Interviewer: Let's begin with the two chains. The target is 8-oxo-dGTP diphosphatase from Pseudomonadota, possibly one domain of it: MGQNKVVAAIIKKNNLFLIVQRNRNKHLGLKWEFPGGKVLSNETSKEALIREIKEELNVTINVQEKIAEEKYKDDKIDIVLHYFLCTLQNGSMVLNEHENFAWVKKKDFNKYNFAEGDGNILSLL
The binder is a 64-residue minibinder, which starts as: SPERFEFARGLRAELERARNDDEAFDTAERFMRELRARFGSESDPDFRRLQRAASQITQRKLAQ

Modelled complex:
């Protein structure tokens, strides 16, 4: 049995990174994360990211290289997170799923309470 | 509250007057620092509303 593959978008522009806040009623509610979701059967990682970001945030991204991979397991989930560098193309951001969003510089990541699965990626950016 | 409304109005005007992306982003981060100091908690609906407004302004500047 394999772990669930999850893709996450590291959306960067002008030294700012897009982070999103999980819905307060979900597992790890109100924690901050990089947006993304599960890769479905019959789609690639790139296709999953484009779909997830459009569904969740109503914006279009260009997906570039994969920059990291992290395993994460707790009592509710057992996943492998695949992080891809992305750029924002266009769209008016609409939060269809998340509580909030922010554009932050690397030096300010420590001001946000990130979900534990995203802890290691912060040091690699 | 009238104090929160005036604070938000002042920020919006300042952020909109930013001359370039670097100035806009620095202004937004200073706003977030002041917001955290004044409102204290992300569970405060006014905090979330003001944070979203600042993020939306930053997003619009990035889209230009």
């Amino acid at each position: 049995m394999g772990q669930n593959k999850v893709v996450a978008a590291i959306i960067k522009k002008n030294n700012l990174f897009l982070i999103v806040q999980r819905n307060r009623n979900k597992h790890l509610g109100l924690k901050w994360e990089f947006p993304g979701g599960k890769v479905l059967s019959n789609e690639t990682s790139k296709e999953a990211l484009i779909r997830e970001i459009k569904e969740e945030l109503n914006v279009t991204i260009n997906v570039q290289e994969k920059i990291a991979e992290e395993k994460y397991k707790d009592d509710k989930i057992d996943i492998v997170l695949h992080y891809f560098l992305c750029t924002l193309q266009n769209g008016s951001m609409v939060l269809n799923e998340h509580e909030n969003f922010a554009w932050v510089k690397k030096k300010d990541f420590n001001k946000y309470n990130f979900a534990e699965g995203d802890g290691n990626i912060l040091s690699l950016l | 509250s009238p104090e929160r409304f005036e604070f938000a109005r002042g920020l919006r005007a300042e952020l909109e007057r930013a001359r370039n992306d670097d100035e806009a982003f620095d202004t937004a981060e200073r706003f977030m620092r002041e917001l955290r100091a004044r409102f204290g908690s992300e569970s405060d609906p006014d905090f979330r509303r003001l944070q979203r407004a600042a993020s939306q302004i930053t997003q619009r500047k990035l889209a230009q």
Which part of the target is in play?

Designer: Mostly a strand-rich face. Its greasy and aromatic residues include L16, L30, W32, L88, F101 and W103. Around them lie polar N14, N90 and N100, acidic E99 and D108, and basic K105, K107 and K111. Structures and verdicts alike come from computation: each binding label rests on scoring a predicted complex, not on a measurement. For the starting design, the model finds no clear placement on the target.

Interviewer: The first mutant has two mutations in the binder's helix 2: F to H at position 25 and R to A at position 33. How does it fare?

Designer: It is computed to be strongly favorable, so both mutations carry forward as the running best. H25 now sits against target L16, V104, K105 and D108, with hydrogen bonds to D108 and to the backbone of W103 and K105. A33 makes no lasting contact. Histidine is polar where phenylalanine is not, which probably suits this mixed patch, but the two mutations are not tested apart.

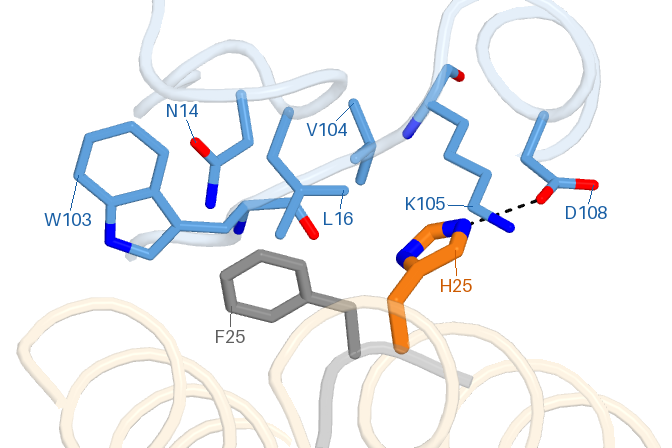
F to H at position 25 of the binder, old side chain gray and new one orange, beside target residues L16, W103, K105 and D108 in blue. Dashes in these pictures mark polar contacts in a single prediction; the discussion ignores those that don't recur across predictions.

Interviewer: Next come D to N at 21 and D to T at 26, both in helix 2, with R to S at 52 in helix 3. What happens?

Designer: The trio is predicted to be very harmful, and the running best stays. There, D21 hydrogen-bonds to target N14, D26 pairs with K105 and K107 despite nearby D108, and R52 lies against L95 and bonds to the backbone of E99. The mutant loses any clear placement. Removing two acids near target lysines may contribute, though no single mutation can be blamed.

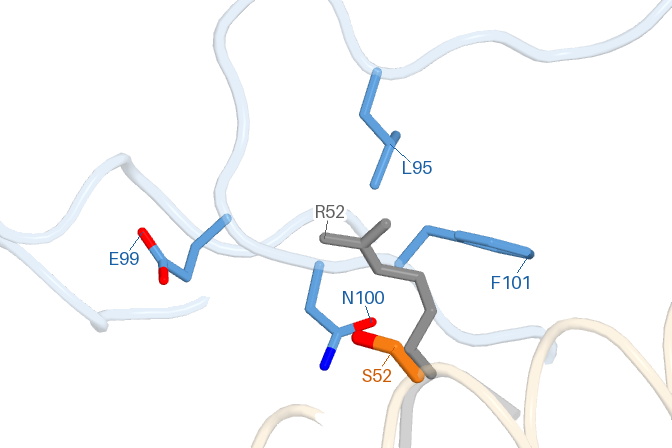
R to S at position 52, laid onto the earlier design's pose, near target L95, E99, N100 and F101.

Interviewer: What about E to Y at position 42, in the loop, together with R to P at 48 in helix 3?

Designer: That pair is computed to be severely unfavorable and is dropped. In the running best, E42 hydrogen-bonds to target Q21 and W32. R48 forms a salt bridge with E99, and its backbone bonds to N100, although R24 brings a like charge close. None of this survives in a clear prediction. Proline has no charge to offer E99, a plausible part of the loss, but the mutations are not separated.

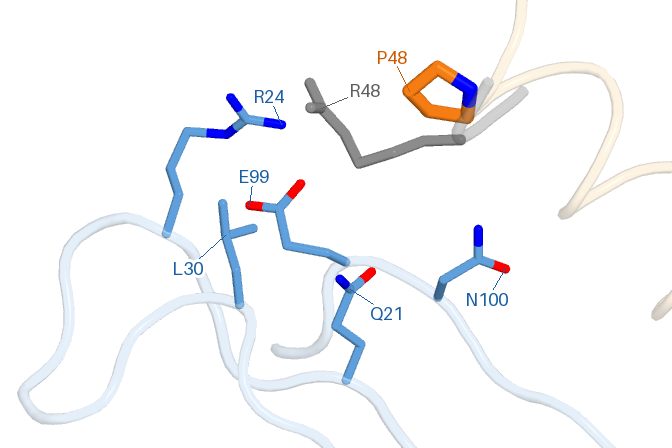
R to P at position 48, with target Q21, R24, E99 and N100.

Interviewer: Positions 21 and 26 come up again, now as D to Y at 21 and D to W at 26. Where does this mutant land?

Designer: Far below the running best, which is kept: the pair is predicted to be very harmful. Y21 still touches target N14 and L16 but loses the hydrogen bond to N14. W26 finds no lasting partner, where D26 had paired with K105 and K107. H25 also loses its bond to the K105 backbone. An uncharged tryptophan cannot replace an acid's attraction to lysine, which may explain some of the drop.

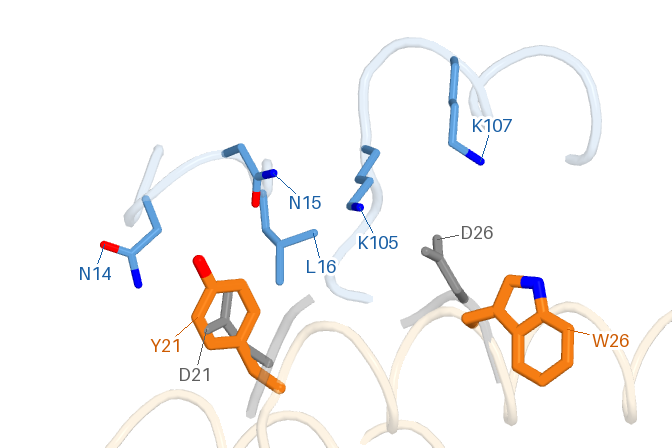
D to Y at position 21 and D to W at position 26, near target N14, L16, K105 and K107.

Interviewer: In helix 3, S to M at 55 is paired with L to I at 62. Better or worse?

Designer: Much worse; the pair is computed to be strongly unfavorable, and the running best stands. S55 hydrogen-bonds to the backbone of target F101, and M55 gives that up for contact with F101 and A102. L62 rests on K13, N14 and W103, while I62 has only a fleeting touch on K13 and L16. D22 gains a bond to N15, yet D21 loses its bond to N14. Methionine's nonpolar side chain cannot make serine's hydrogen bond, a possible factor, but the blame stays shared.

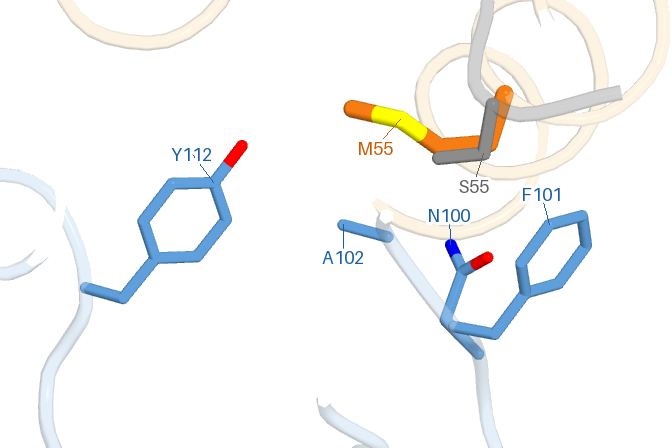
S to M at position 55, with target N100, F101, A102 and Y112.

Interviewer: Now a lone mutation in helix 3, Q to H at position 51. What does it do?

Designer: On its own it is predicted to be very harmful, so Q51 stays. Yet Q51 rests on target W32, and H51 does too, adding contact with Y112. The contacts don't explain the result.

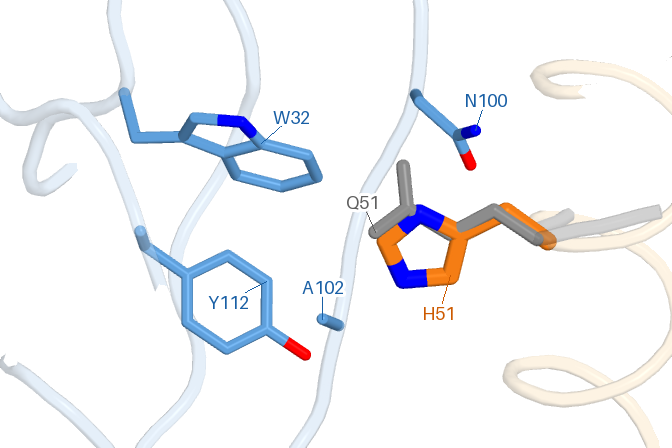
Q to H at position 51, near target W32, N100, A102 and Y112.

Interviewer: Another single mutation: R to L at position 52. Does the design notice?

Designer: Hardly. It is predicted to be harmless, level with the running best, which is not replaced. R52's contact with target L95 and its bond to the E99 backbone give way to L52 resting on N100 and F101. Q51 gains contact with N100, while H25 loses its bond to the K105 backbone. Leucine's greasy contact with F101 may offset the lost polar ones.

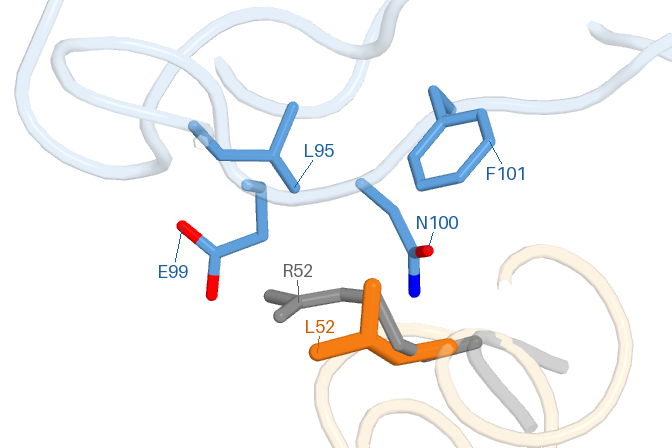
R to L at position 52, with target L95, E99, N100 and F101.

Interviewer: Q to H at 51 returns, this time with R to F at 36 in helix 2. What is the verdict?

Designer: Severely unfavorable, by computation, and neither mutation is kept. R36 hydrogen-bonds to the backbone of target K111, whereas F36 makes no lasting contact; its side chain cannot form such a bond. H51 still lies on W32 and now bonds to Y112. Since Q to H at 51 is already very harmful alone, the share due to position 36 is unclear.

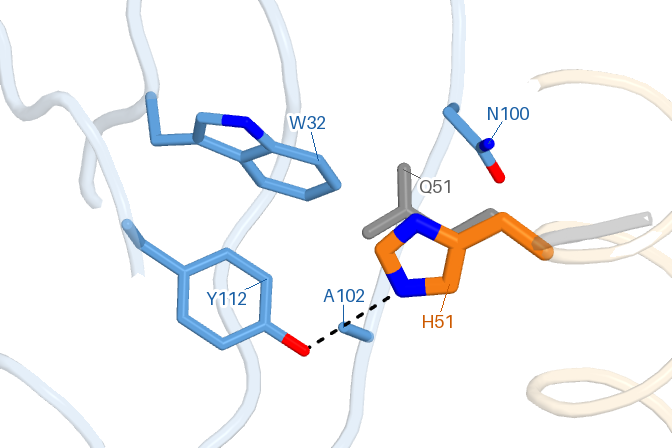
Q to H at position 51, from the mutant that also has R to F at 36, near target W32, N100 and Y112.

Interviewer: And Q to S at position 51, by itself?

Designer: This one is computed to be unfavorable, though less drastically than histidine there, and the running best holds. S51 bonds to target N100 through both side chain and backbone but leaves W32. H25 drops its contact with D108 and its bond to the K105 backbone. Serine's smaller size may account for the lost contact with W32, but the new bonds leave the ranking only partly explained.

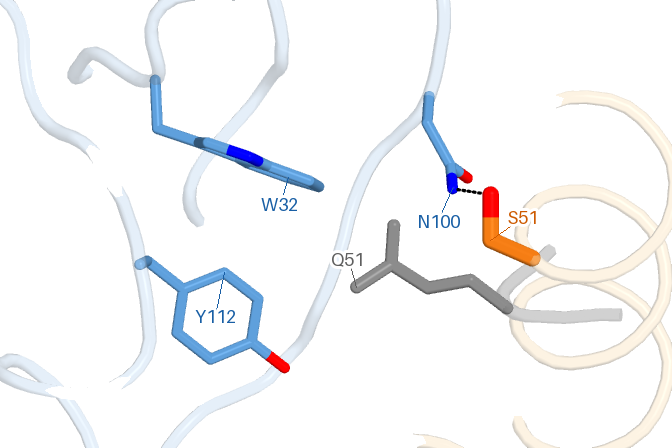
Q to S at position 51, with target W32, N100 and Y112.

Interviewer: Three mutations together next: E to M at 42, R to Y at 48 and R to E at 52. How do they do?

Designer: They are predicted to be very harmful as a set, and all three are discarded. The running best's bonds from E42 to target Q21 and W32, its R48 salt bridge with E99 and its R52 contacts at L95 and E99 all go, along with any clear placement. An acid at 52 would sit near acidic E99, a likely strain, but the set cannot be untangled.

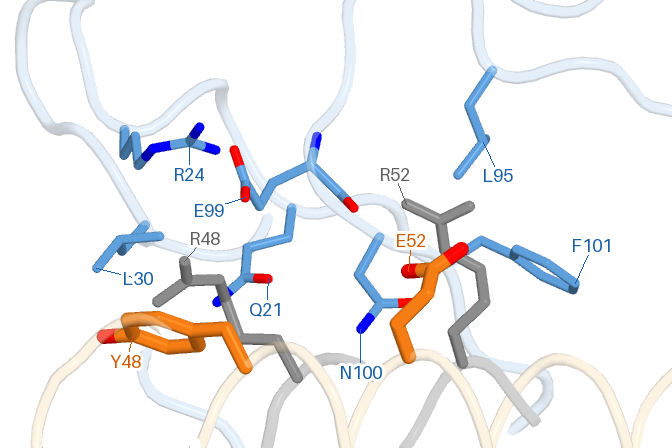
R to Y at position 48 and R to E at position 52, laid onto the earlier design's pose, near target R24, L95, E99 and N100.

Interviewer: How about D to W at 22 and R to Y at 36, both in helix 2, with Q to L at 59 in helix 3?

Designer: Again the model finds no clear placement, and the trio is computed to be severely unfavorable. The running best keeps D22's salt bridge with target K105, R36's bond to the K111 backbone, and Q59's contacts with M93, F101 and W103, including a hydrogen bond to W103. Leucine cannot make that last bond, which may matter, though three changes came at once.

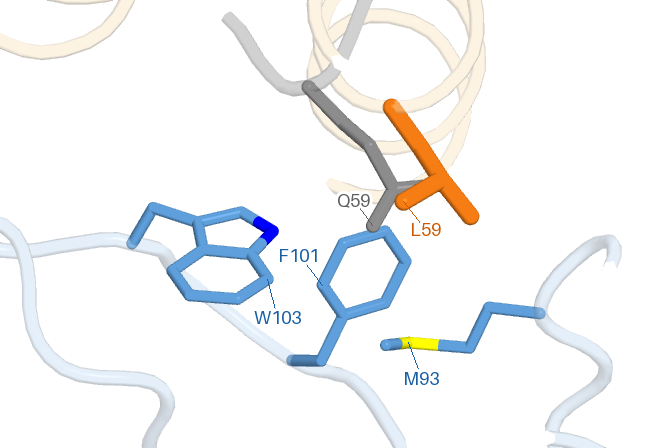
Q to L at position 59, with target M93, F101 and W103.

Interviewer: Then D to Q at 22, R to Q at 52 and S to L at 55. What is predicted?

Designer: A very harmful combination, so the running best is unchanged. D22's salt bridge with target K105, R52's contacts at L95 and E99, and S55's bond to the F101 backbone all vanish with the placement. Glutamine is neutral and cannot pair with K105 as an acid does, one possible cause among three.

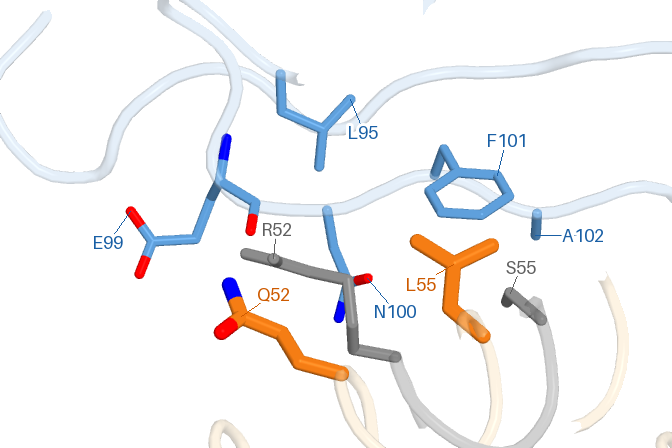
R to Q at position 52 and S to L at position 55, laid onto the earlier design's pose, near target L95, E99, F101 and A102.

Interviewer: What if isoleucine goes in twice, E to I at 42 and Q to I at 51?

Designer: The double mutant is computed to be strongly unfavorable and is set aside. E42 loses its hydrogen bonds to target Q21 and W32, Q51 loses its contact with W32, and no clear placement remains. Isoleucine's side chain cannot hydrogen-bond at all, a likely handicap at 42, but the two effects are not separated.

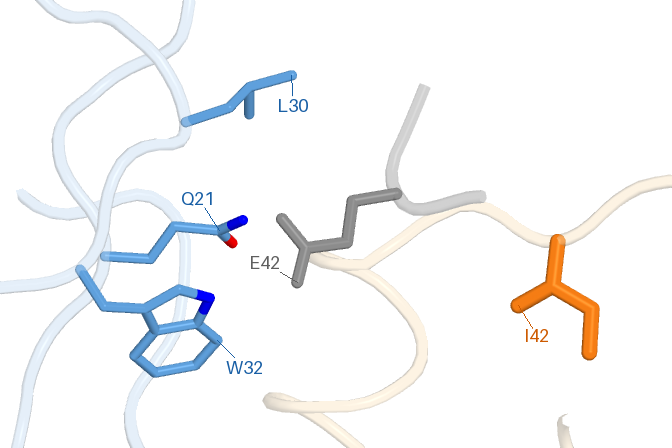
E to I at position 42, laid onto the earlier design's pose, with target Q21, L30 and W32.

Interviewer: Position 59 again, now with Q to H alone. What changes?

Designer: The mutation is predicted to be helpful, and H59 joins the running best. Like Q59, it touches target M93, F101 and W103 and bonds to W103. It also reaches L88 and S92 and bonds to the G91 backbone. Elsewhere, E29 gains a salt bridge with K111, while H25 loses some contacts. An aromatic ring that can still hydrogen-bond probably suits this mix of greasy and polar neighbors.

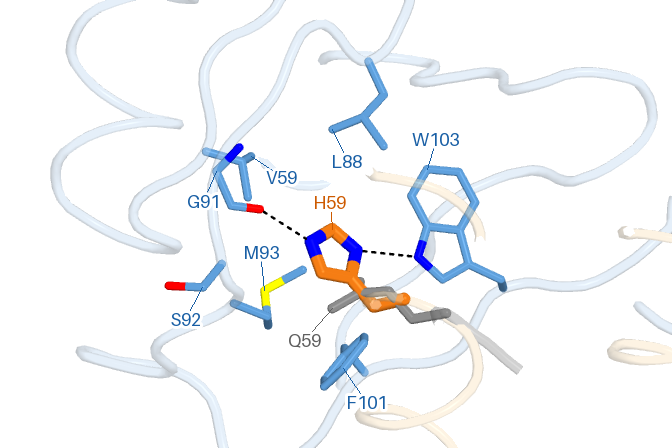
Q to H at position 59, near target L88, G91, M93, F101 and W103.

Interviewer: From there, E to I at 29 and M to R at 32 in helix 2 are joined by A to L at 63 in helix 3. What is the outcome?

Designer: The trio is computed to be favorable and carries forward whole. E29 pairs with target K111 but sits near like-charged D108; I29 rests on both. R32 bonds to the K111 backbone and lies on Y112, which M32 only grazes. L63 settles on L88 and N90, where A63 made slight contact. Leucine's larger greasy side chain plausibly helps beside L88, but the credit belongs to the set.

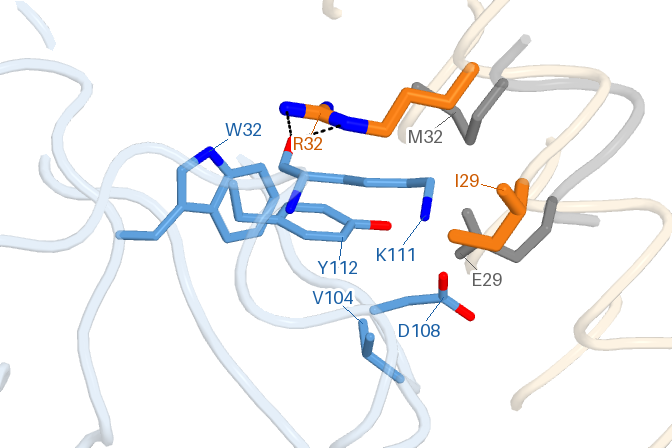
E to I at position 29 and M to R at position 32, with target D108, K111 and Y112.

Interviewer: Against that running best, D to S at 21 and D to H at 22. Which way does it go?

Designer: Downward: the pair is predicted to be harmful, and both aspartates stay. S21 loses D21's hydrogen bond to target N14. H22 touches K105 and bonds to the N14 backbone, but D22's salt bridge with K105 is gone. D26 picks up a salt bridge with K105, evidently without making up the difference. Losing negative charge near that lysine may be the cost, though the mutations are not split.

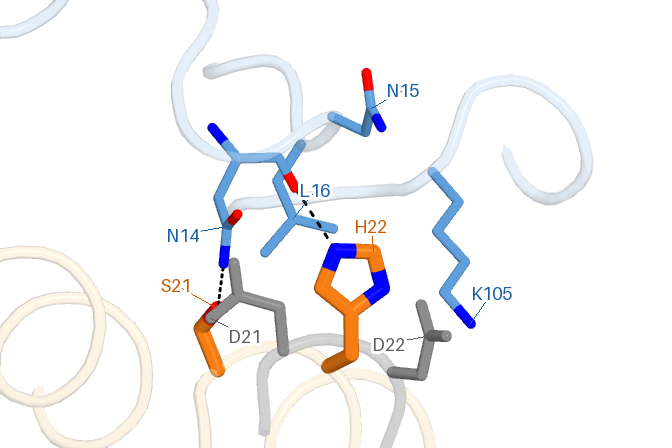
D to S at position 21 and D to H at position 22, near target N14, L16 and K105.

Interviewer: And H to E at position 59?

Designer: It is predicted to be harmless, about level with the running best, which keeps H59. E59 still lies on target S92, M93, F101 and W103 and still bonds to W103. It leaves L88 and trades the G91 backbone bond for one at M93. Keeping a polar side chain that bonds to W103 may be why so little changes.

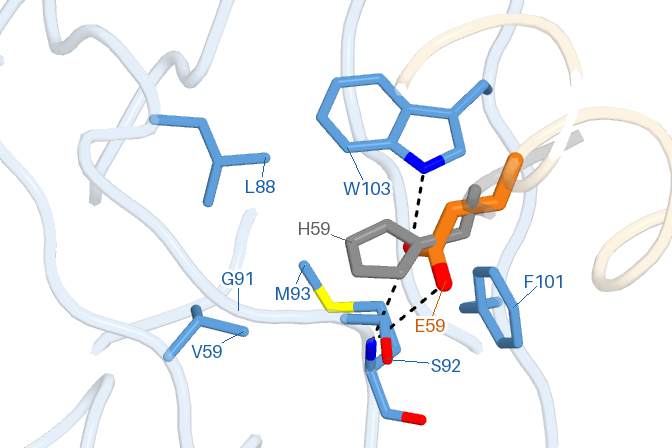
H to E at position 59, with target L88, G91, M93, F101 and W103.

Interviewer: So which design finishes on top?

Designer: The one carrying H25, A33, H59, I29, R32 and L63, computed to be far more favorable than the start. Its sequence is: SPERFEFARGLRAELERARNDDEAHDTAIRFRAELRARFGSESDPDFRRLQRAASQITHRKLLQ

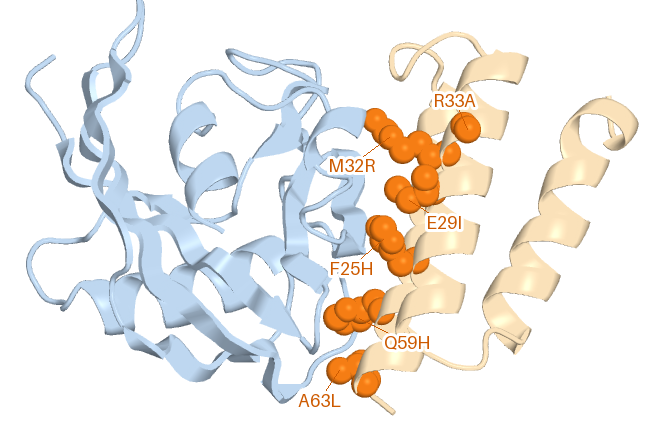
The whole final complex, target pale blue and binder pale orange, with side chains that differ from the start shown as orange spheres.

Interviewer: What does this target want from a binder, then?

Designer: The predictions favor a polar, hydrogen-bonding side chain at 59, against target M93, F101 and W103. Glutamine, histidine and glutamate all keep the bond to W103, with histidine ahead of glutamine and about level with glutamate; leucine appears only in a failed trio. They also favor acids at 21 and 22, near N14 and K105. Every replacement there does worse, but always in company, and the same caution covers D26.

In the loop, E42 looks worth keeping for Q21 and W32, as does R48 in helix 3 for E99, and S55 for the F101 backbone. Their replacements also fail only in combinations. Q51 has firmer support, since histidine and serine each do worse there alone, for reasons the contacts leave open. Position 52 is more forgiving: leucine alone is harmless, so its arginine seems dispensable.

At the edges, the predictions favor histidine at 25, isoleucine at 29, arginine at 32 and leucine at 63, each credited only as part of its group. What they advise against is stripping acids from the lysine side, or trading hydrogen-bonding residues for greasy ones without checking what each bond holds. Whether any of these designs truly binds remains unknown.